A tryptophan in a surface loop, with a proline beside it, marks the binding site on this target, a CHAP domain-containing protein from Actinomycetes.

Target sequence: MQVASPGDGTAQGAIEWFQARIGDTSYQGLCEKAVENAWGTTGVWPSAIAHWKGAVRAGKAHTDGSTPPKGAFVYWDISRYGHVGIADGKGGFYATSVNGAIGHANSLSYFDNYLGWSDPQVPAS

Starting design, an 87-residue minibinder: SLKEFYTEIYQIRKPVQLDRLKEHGVQNYPVFSRFFEKFDRKFNEVLNSNPSSDEELEALLKAVNREMEREFDRILAEVLEELRRRQ

This is the structural model for those sequences.
Amino acid sequence: MQVASPGDGTAQGAIEWFQARIGDTSYQGLCEKAVENAWGTTGVWPSAIAHWKGAVRAGKAHTDGSTPPKGAFVYWDISRYGHVGIADGKGGFYATSVNGAIGHANSLSYFDNYLGWSDPQVPAS
Amino acid sequence: SLKEFYTEIYQIRKPVQLDRLKEHGVQNYPVFSRFFEKFDRKFNEVLNSNPSSDEELEALLKAVNREMEREFDRILAEVLEELRRRQ
Repeated sequence: MQVASPGDGTAQGAIEWFQARIGDTSYQGLCEKAVENAWGTTGVWPSAIAHWKGAVRAGKAHTDGSTPPKGAFVYWDISRYGHVGIADGKGGFYATSVNGAIGHANSLSYFDNYLGWSDPQVPAS
Repeated sequence: SLKEFYTEIYQIRKPVQLDRLKEHGVQNYPVFSRFFEKFDRKFNEVLNSNPSSDEELEALLKAVNREMEREFDRILAEVLEELRRRQ
């Protein structure tokens, strides 16, 4: 049995990072920073749209309508720089800007203009 | 190309950082103009370098981008803390 901790470089650690911060408003406007910190890193991508472009370039982006696995990055073409969250593996996600703070939503349709998901991993460009 | 991709990433980072400064009303503080001048120089130095492989070039490009993010966060936190203390 693996024991996970927030930001430990695992999908479960990423989920726990977000769960510990439900209601935290300090990441508003910093969605990419939040998902990177959840995976135990920082400073890889400047924005969600840059992360998406990196995933496409690397062949790790999925636009086939499949359910993202736990810990995957999920992306929307909203706001100036895109939006990104962490999939819960059950069709929902954690992200910033869910009722004005870090939160959980049960469906990817919570935000408009869903782009797709990319493989769960410690973010790398 | 590798240079083109990382130039695009750099060009996204600057307006993202500028928007964060505008949110706090500190976009005109001299420390930030020096910050952007410094990183424009560092990024161009990497673009104009002659590393031995594409792998080395990519590592250098990644490092500049990560340093820019870390340094920006540090400087902004210091500026905002100083403003808070003056309250």

Every structure and every change in binding described here was computed, and none was measured.

At the start, the binder's helix 1 laid Phe5, Ile9 and Ile12 over the patch formed by the target's Trp45, Pro46 and Ala50, then continued toward the target's Tyr81. Helix 3 ran past the target's Gly43 and its terminal Ser125.

## Mutant 1: I9Y and N65L

I9Y with N65L gave a large predicted loss against the starting design. The binder's Ile9 had nestled against the target's Trp45, Pro46 and Ala50, while Asn65 in helix 3 only grazed Gly43. The mutant could not be placed reliably on the target. Tyrosine may be too bulky for this hydrophobic spot, although N65L could share the blame.

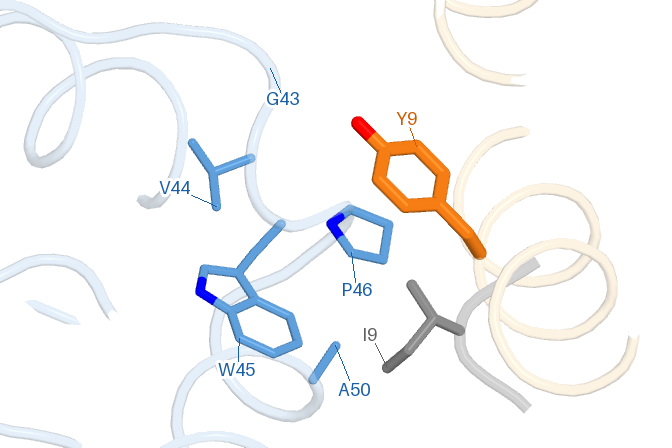
I9Y near the target's Trp45, Pro46 and Ala50, with the old side chain gray, the new one orange and target residues blue. The close-ups each come from a single predicted structure, whose polar contacts are dashed; some don't hold up in repeat predictions, and the text doesn't count them.

## Mutant 2: V16M and E69K

V16M with E69K was a poorer predicted binder. In helix 1, Met16 kept valine's contact with the target's Tyr81 and also reached Pro46 and Ser47. Lys69 lay against the target's Gly43, as glutamate had. However, the binder's Arg20 left the target's Leu30, and its Asp73 lost a salt bridge to Lys33. Reversing a charge near that lysine may have contributed.

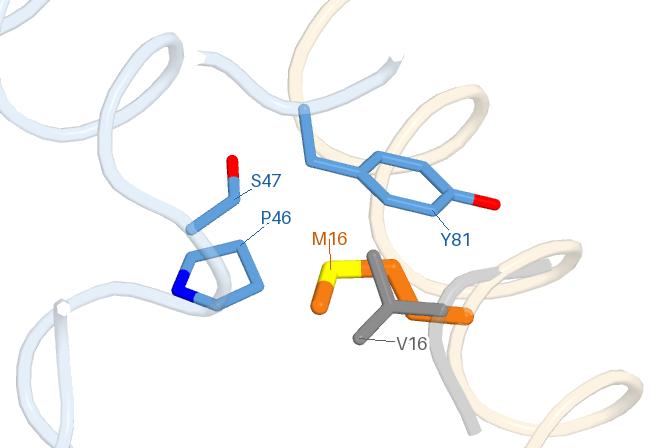
V16M beside the target's Pro46, Ser47 and Tyr81.

## Mutant 3: E8K and R20M

E8K with R20M was predicted to be severely damaging. In helix 1, Glu8 had formed a salt bridge with the target's Lys53, and Arg20 had rested on Leu30, close to the like-charged Lys33. No dependable binding mode emerged. Repulsion between the new lysine and the target's Lys53 is a plausible cause, but neither mutation was tested alone.

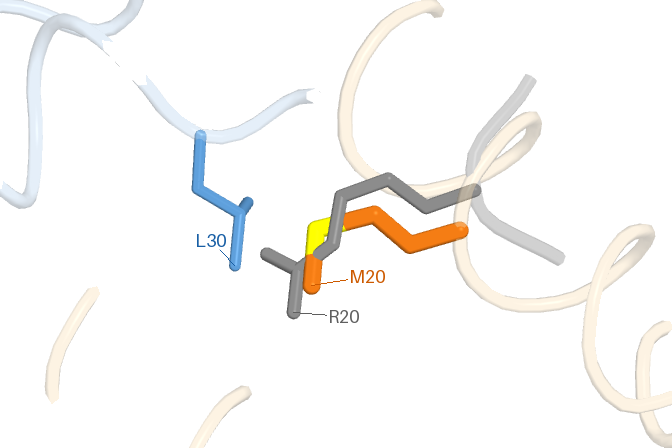
R20M beside the target's Leu30.

## Mutant 4: I12V

I12V was expected to be a weaker binder. The binder's Ile12 had covered the target's Pro46 and Ala50, and with valine the position of the binder became uncertain. Valine is just one carbon smaller, which suggests that this patch needs isoleucine's full reach.

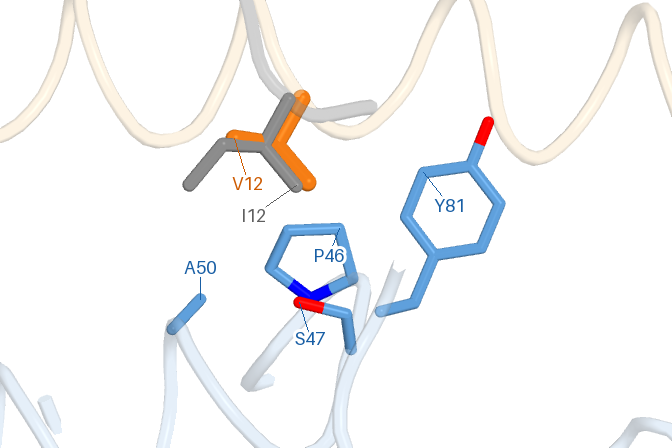
I12V near the target's Pro46 and Ala50.

## Mutant 5: E69T

E69T was predicted to be tolerated, with binding about unchanged, and was not kept. Threonine sat against the target's Gly43 just as glutamate had, so the negative charge appeared dispensable.

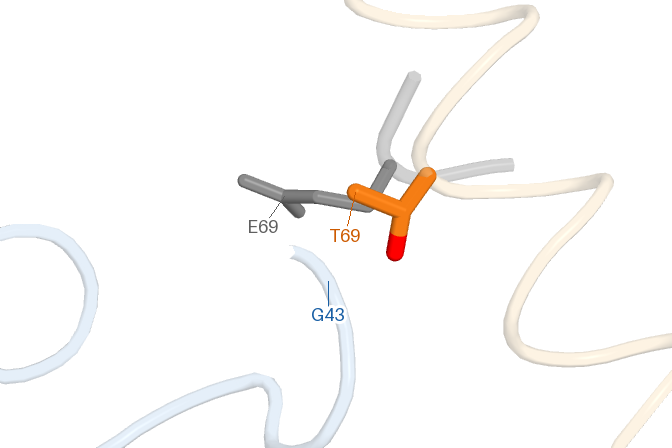
E69T next to the target's Gly43.

## Mutant 6: E69S and L83K

E69S with L83K produced a large predicted gain and became the best design so far. Ser69 stayed on the target's Gly43, while position 83, late in helix 3, made no lasting target contact as either leucine or lysine. The binder's Arg66 now settled onto the target's Val44, and the salt bridge from Asp73 to the target's Lys33 disappeared. A small serine may let helix 3 sit closer to the loop, though this mutant could not separate the two mutations.

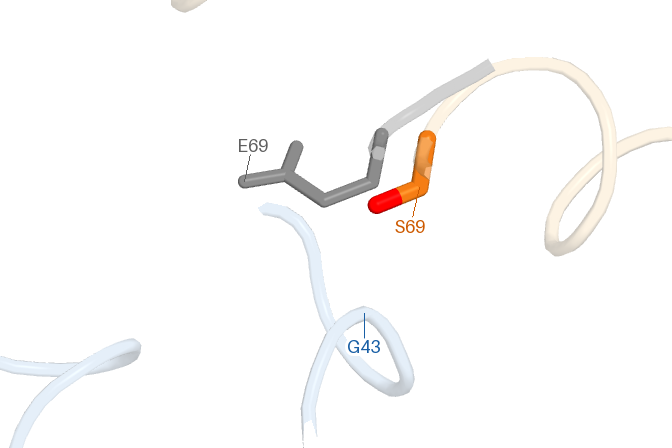
E69S next to the target's Gly43.

## Mutant 7: V16A and R66H

With V16A and R66H, computed binding went down sharply from that of the best design so far. Ala16 still touched the target's Tyr81, but His66 only skimmed Gly43, Val44 and Ser125, where arginine had leaned on Val44. Both replacements are shorter, and either could have loosened the fit.

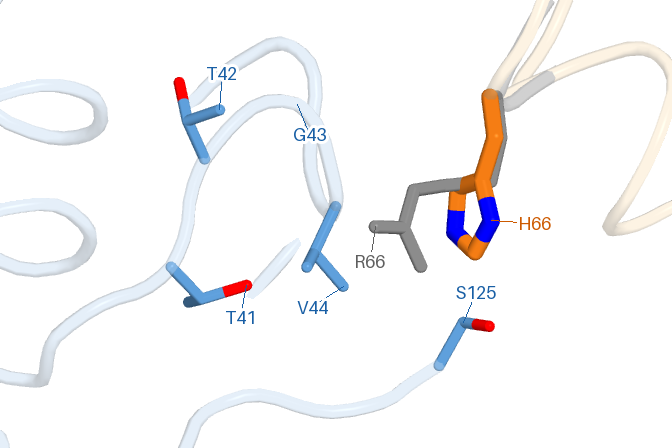
R66H near the target's Gly43, Val44 and Ser125.

## Mutant 8: F5Y and R66D

F5Y with R66D was a far poorer predicted binder. The binder's Phe5 had fitted among the target's Trp45, Lys53, Gly54 and Arg57, and Arg66 had covered Val44. The mutant's placement was too uncertain to assign contacts. A hydroxyl may be hard to accommodate at position 5, and aspartate lacks arginine's long nonpolar stem, so both mutations were suspects.

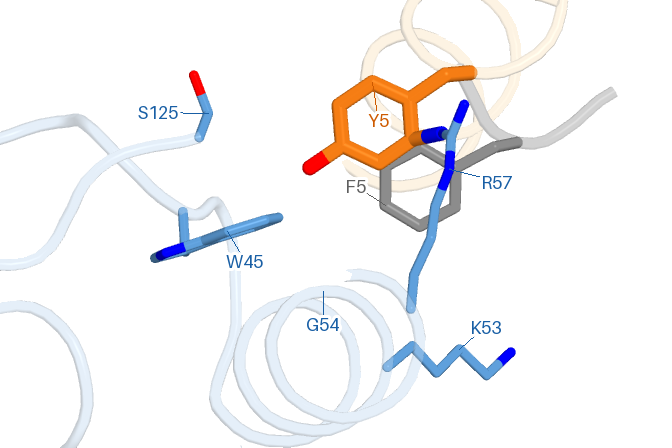
F5Y among the target's Trp45, Lys53, Gly54 and Arg57.

## Mutant 9: S69T

S69T caused a large predicted loss. Thr69 still met the target's Gly43, but the binder's Arg66 came off Val44, and its Arg20 moved away from Lys33. Threonine's extra methyl group may hold the helix off the loop. Since Lys83 was still present, the earlier predicted gain probably depended on the change at position 69.

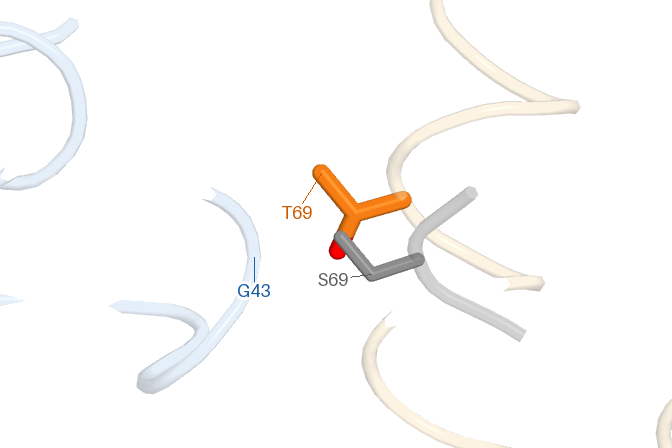
S69T next to the target's Gly43.

## Mutant 10: R13F

Computed binding went down with R13F. In helix 1, phenylalanine lay on the target's Pro46 as arginine had, and the binder's Arg66 gained a hydrogen bond to Thr41 and contact with Gly43. These contacts did not explain the decline.

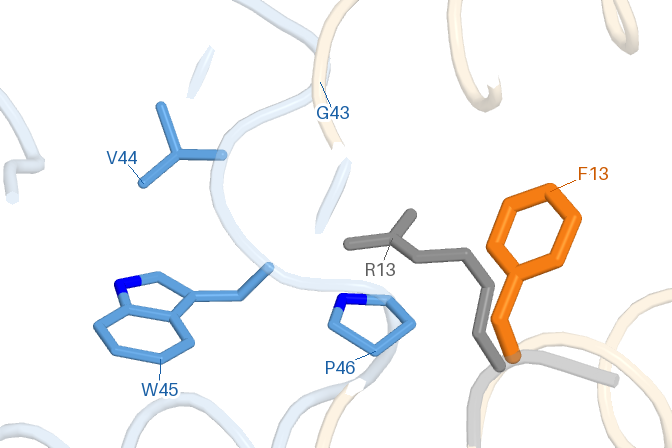
R13F near the target's Val44, Trp45 and Pro46.

## Mutant 11: S69D

S69D left predicted binding about level, so serine stayed. Asp69 kept the contact with the target's Gly43 and, like the binder's Asp73, formed a salt bridge with Lys33. The binder's Arg66 also reached Gly43, but its Lys62 lost a hydrogen bond to the backbone of Ser125. Aspartate and serine are shorter than glutamate and lack threonine's branch next to the backbone, which may be why both suited this position.

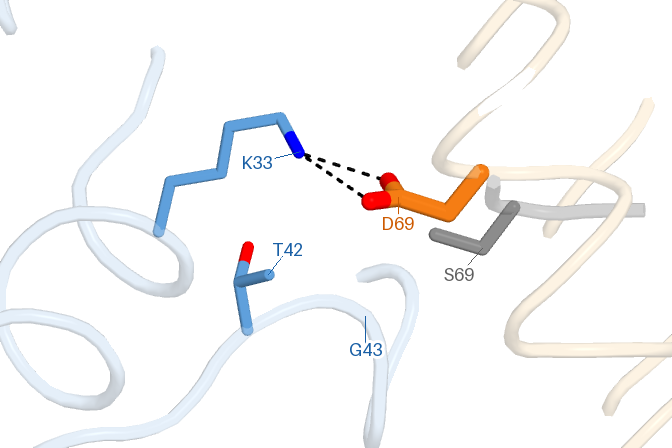
S69D near the target's Lys33 and Gly43.

## Mutant 12: R20K

R20K was predicted to be damaging. Lysine barely reached the target's Leu30, on which arginine had rested, and the binder's Arg66 lost its hold on Val44. The charge was unchanged, so arginine's length and broad, flat tip probably mattered.

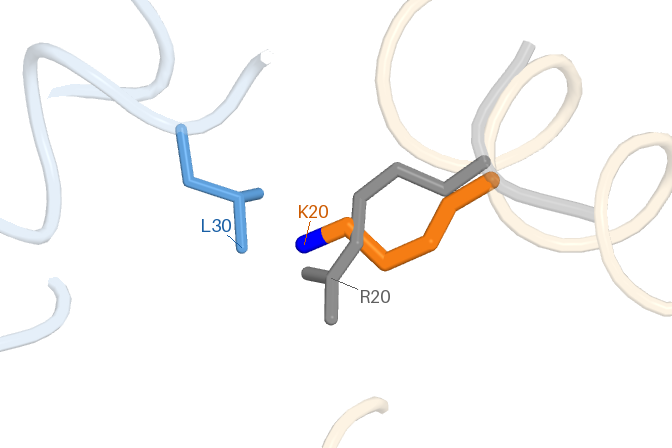
R20K beside the target's Leu30.

## Mutant 13: Y6T

Y6T was expected to be a weaker binder. In helix 1, Tyr6 had only brushed the target's Arg57 and Ser125, and threonine made no lasting contact. The binder's Glu8 stopped packing against the target's Lys53, and its Glu58 lost a salt bridge to Arg57. The ring may help position its neighbours.

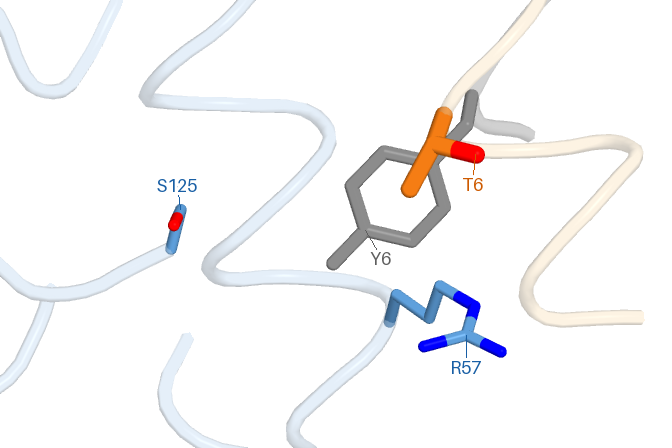
Y6T near the target's Arg57 and Ser125.

## Mutant 14: L2Y and V16W

L2Y with V16W brought a large predicted loss. At the start of helix 1, Tyr2 pressed on the target's Arg57, which leucine had hardly touched. Trp16 kept the contact with Tyr81, adding a backbone hydrogen bond to it and packing against Leu30. The binder's Arg66 gained a hydrogen bond to the target's Thr41, but its Glu58 lost the salt bridge to Arg57. Either large ring may have disturbed the fit despite the added contacts.

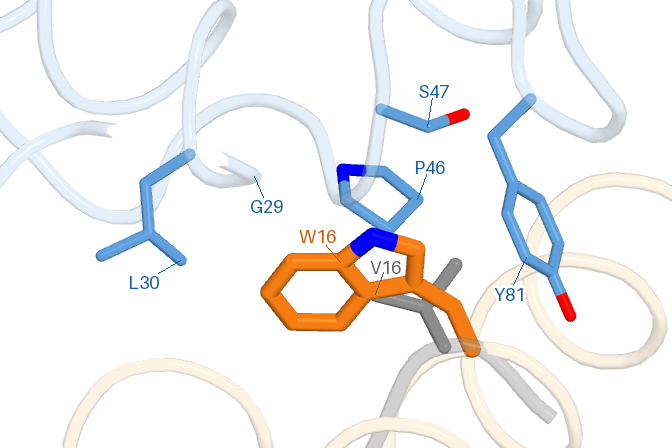
V16W near the target's Leu30 and Tyr81.

## Mutant 15: P15D

P15D was predicted to be advantageous and became the best design so far. Asp15 retained proline's backbone hydrogen bond to the target's Tyr81 and also packed against that residue. The binder's Arg13 gained a hydrogen bond to the backbone of Val44, and its Arg20 no longer sat close to the like-charged Lys33. Removing a proline may have let helix 1 relax onto the surface. Asp15 itself formed no salt bridge.

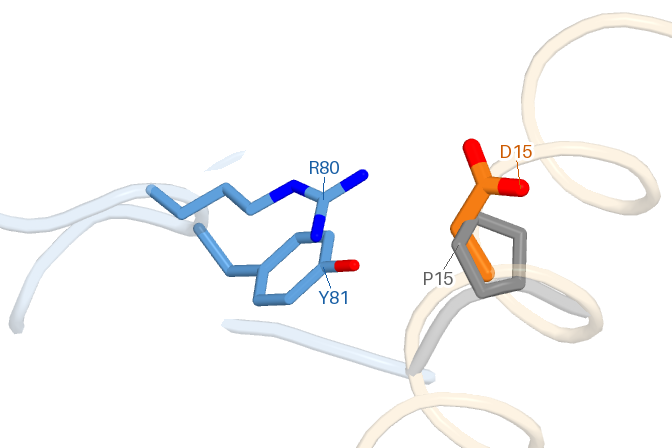
P15D near the target's Arg80 and Tyr81.

## Mutant 16: R13F

R13F, now in the Asp15 background, again gave a predicted loss. Phe13 kept the contact with the target's Pro46 but could not replace arginine's hydrogen bond to the Val44 backbone. That bond was absent in the earlier comparison, so a broader preference for a flexible, polar side chain seems likelier than this bond alone.

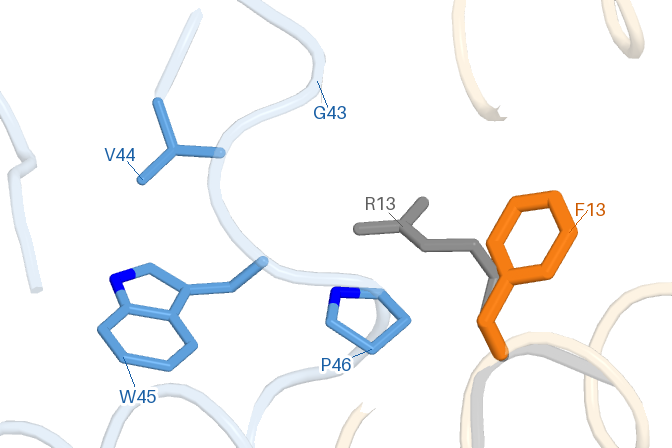
R13F beside the target's Val44 and Pro46.

## The resulting design

The best design overall was mutant 15, carrying P15D, E69S and L83K, with a confidently modelled interface and a large predicted gain over the start.

Final sequence: SLKEFYTEIYQIRKDVQLDRLKEHGVQNYPVFSRFFEKFDRKFNEVLNSNPSSDEELEALLKAVNREMSREFDRILAEVLEEKRRRQ

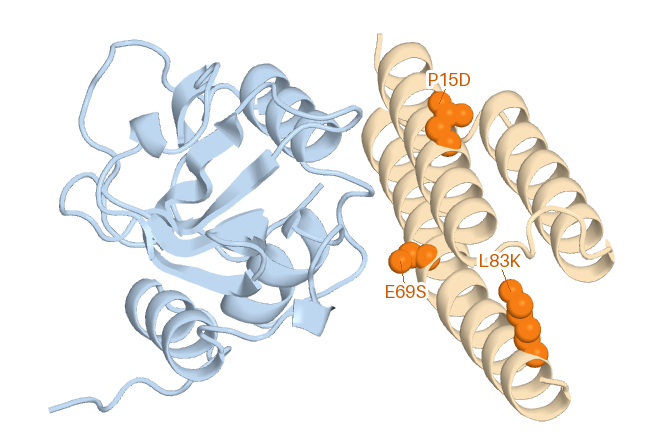
The final complex, with the target pale blue, the binder pale orange and the side chains that differ from the start as orange spheres.

## What this target wants

The predictions favored a closely fitted hydrophobic face on helix 1, with Phe5, Ile9 and Ile12 covering the target's Trp45, Pro46 and Ala50. Around it, they favored arginine at binder positions 13 and 20, tyrosine at 6, and aspartate over proline at 15. Val16 and Asp19 also engaged the target's Tyr81, while Glu8, Asp19 and Glu58 paired with its Lys53, Arg80 and Arg57, respectively. On helix 3, the preferred arrangement was a short serine or aspartate at 69 against the target's Gly43, with Arg66 on Val44 and Lys62 at Ser125.

The predictions argued against shortening Ile12, placing threonine or glutamate at 69, or putting phenylalanine at 13. Changes at 2, 5, 8, 9, 16, 65 and 66 also fared poorly, but only in pairs, so those warnings are less certain. Added contacts alone did not reliably raise predicted binding.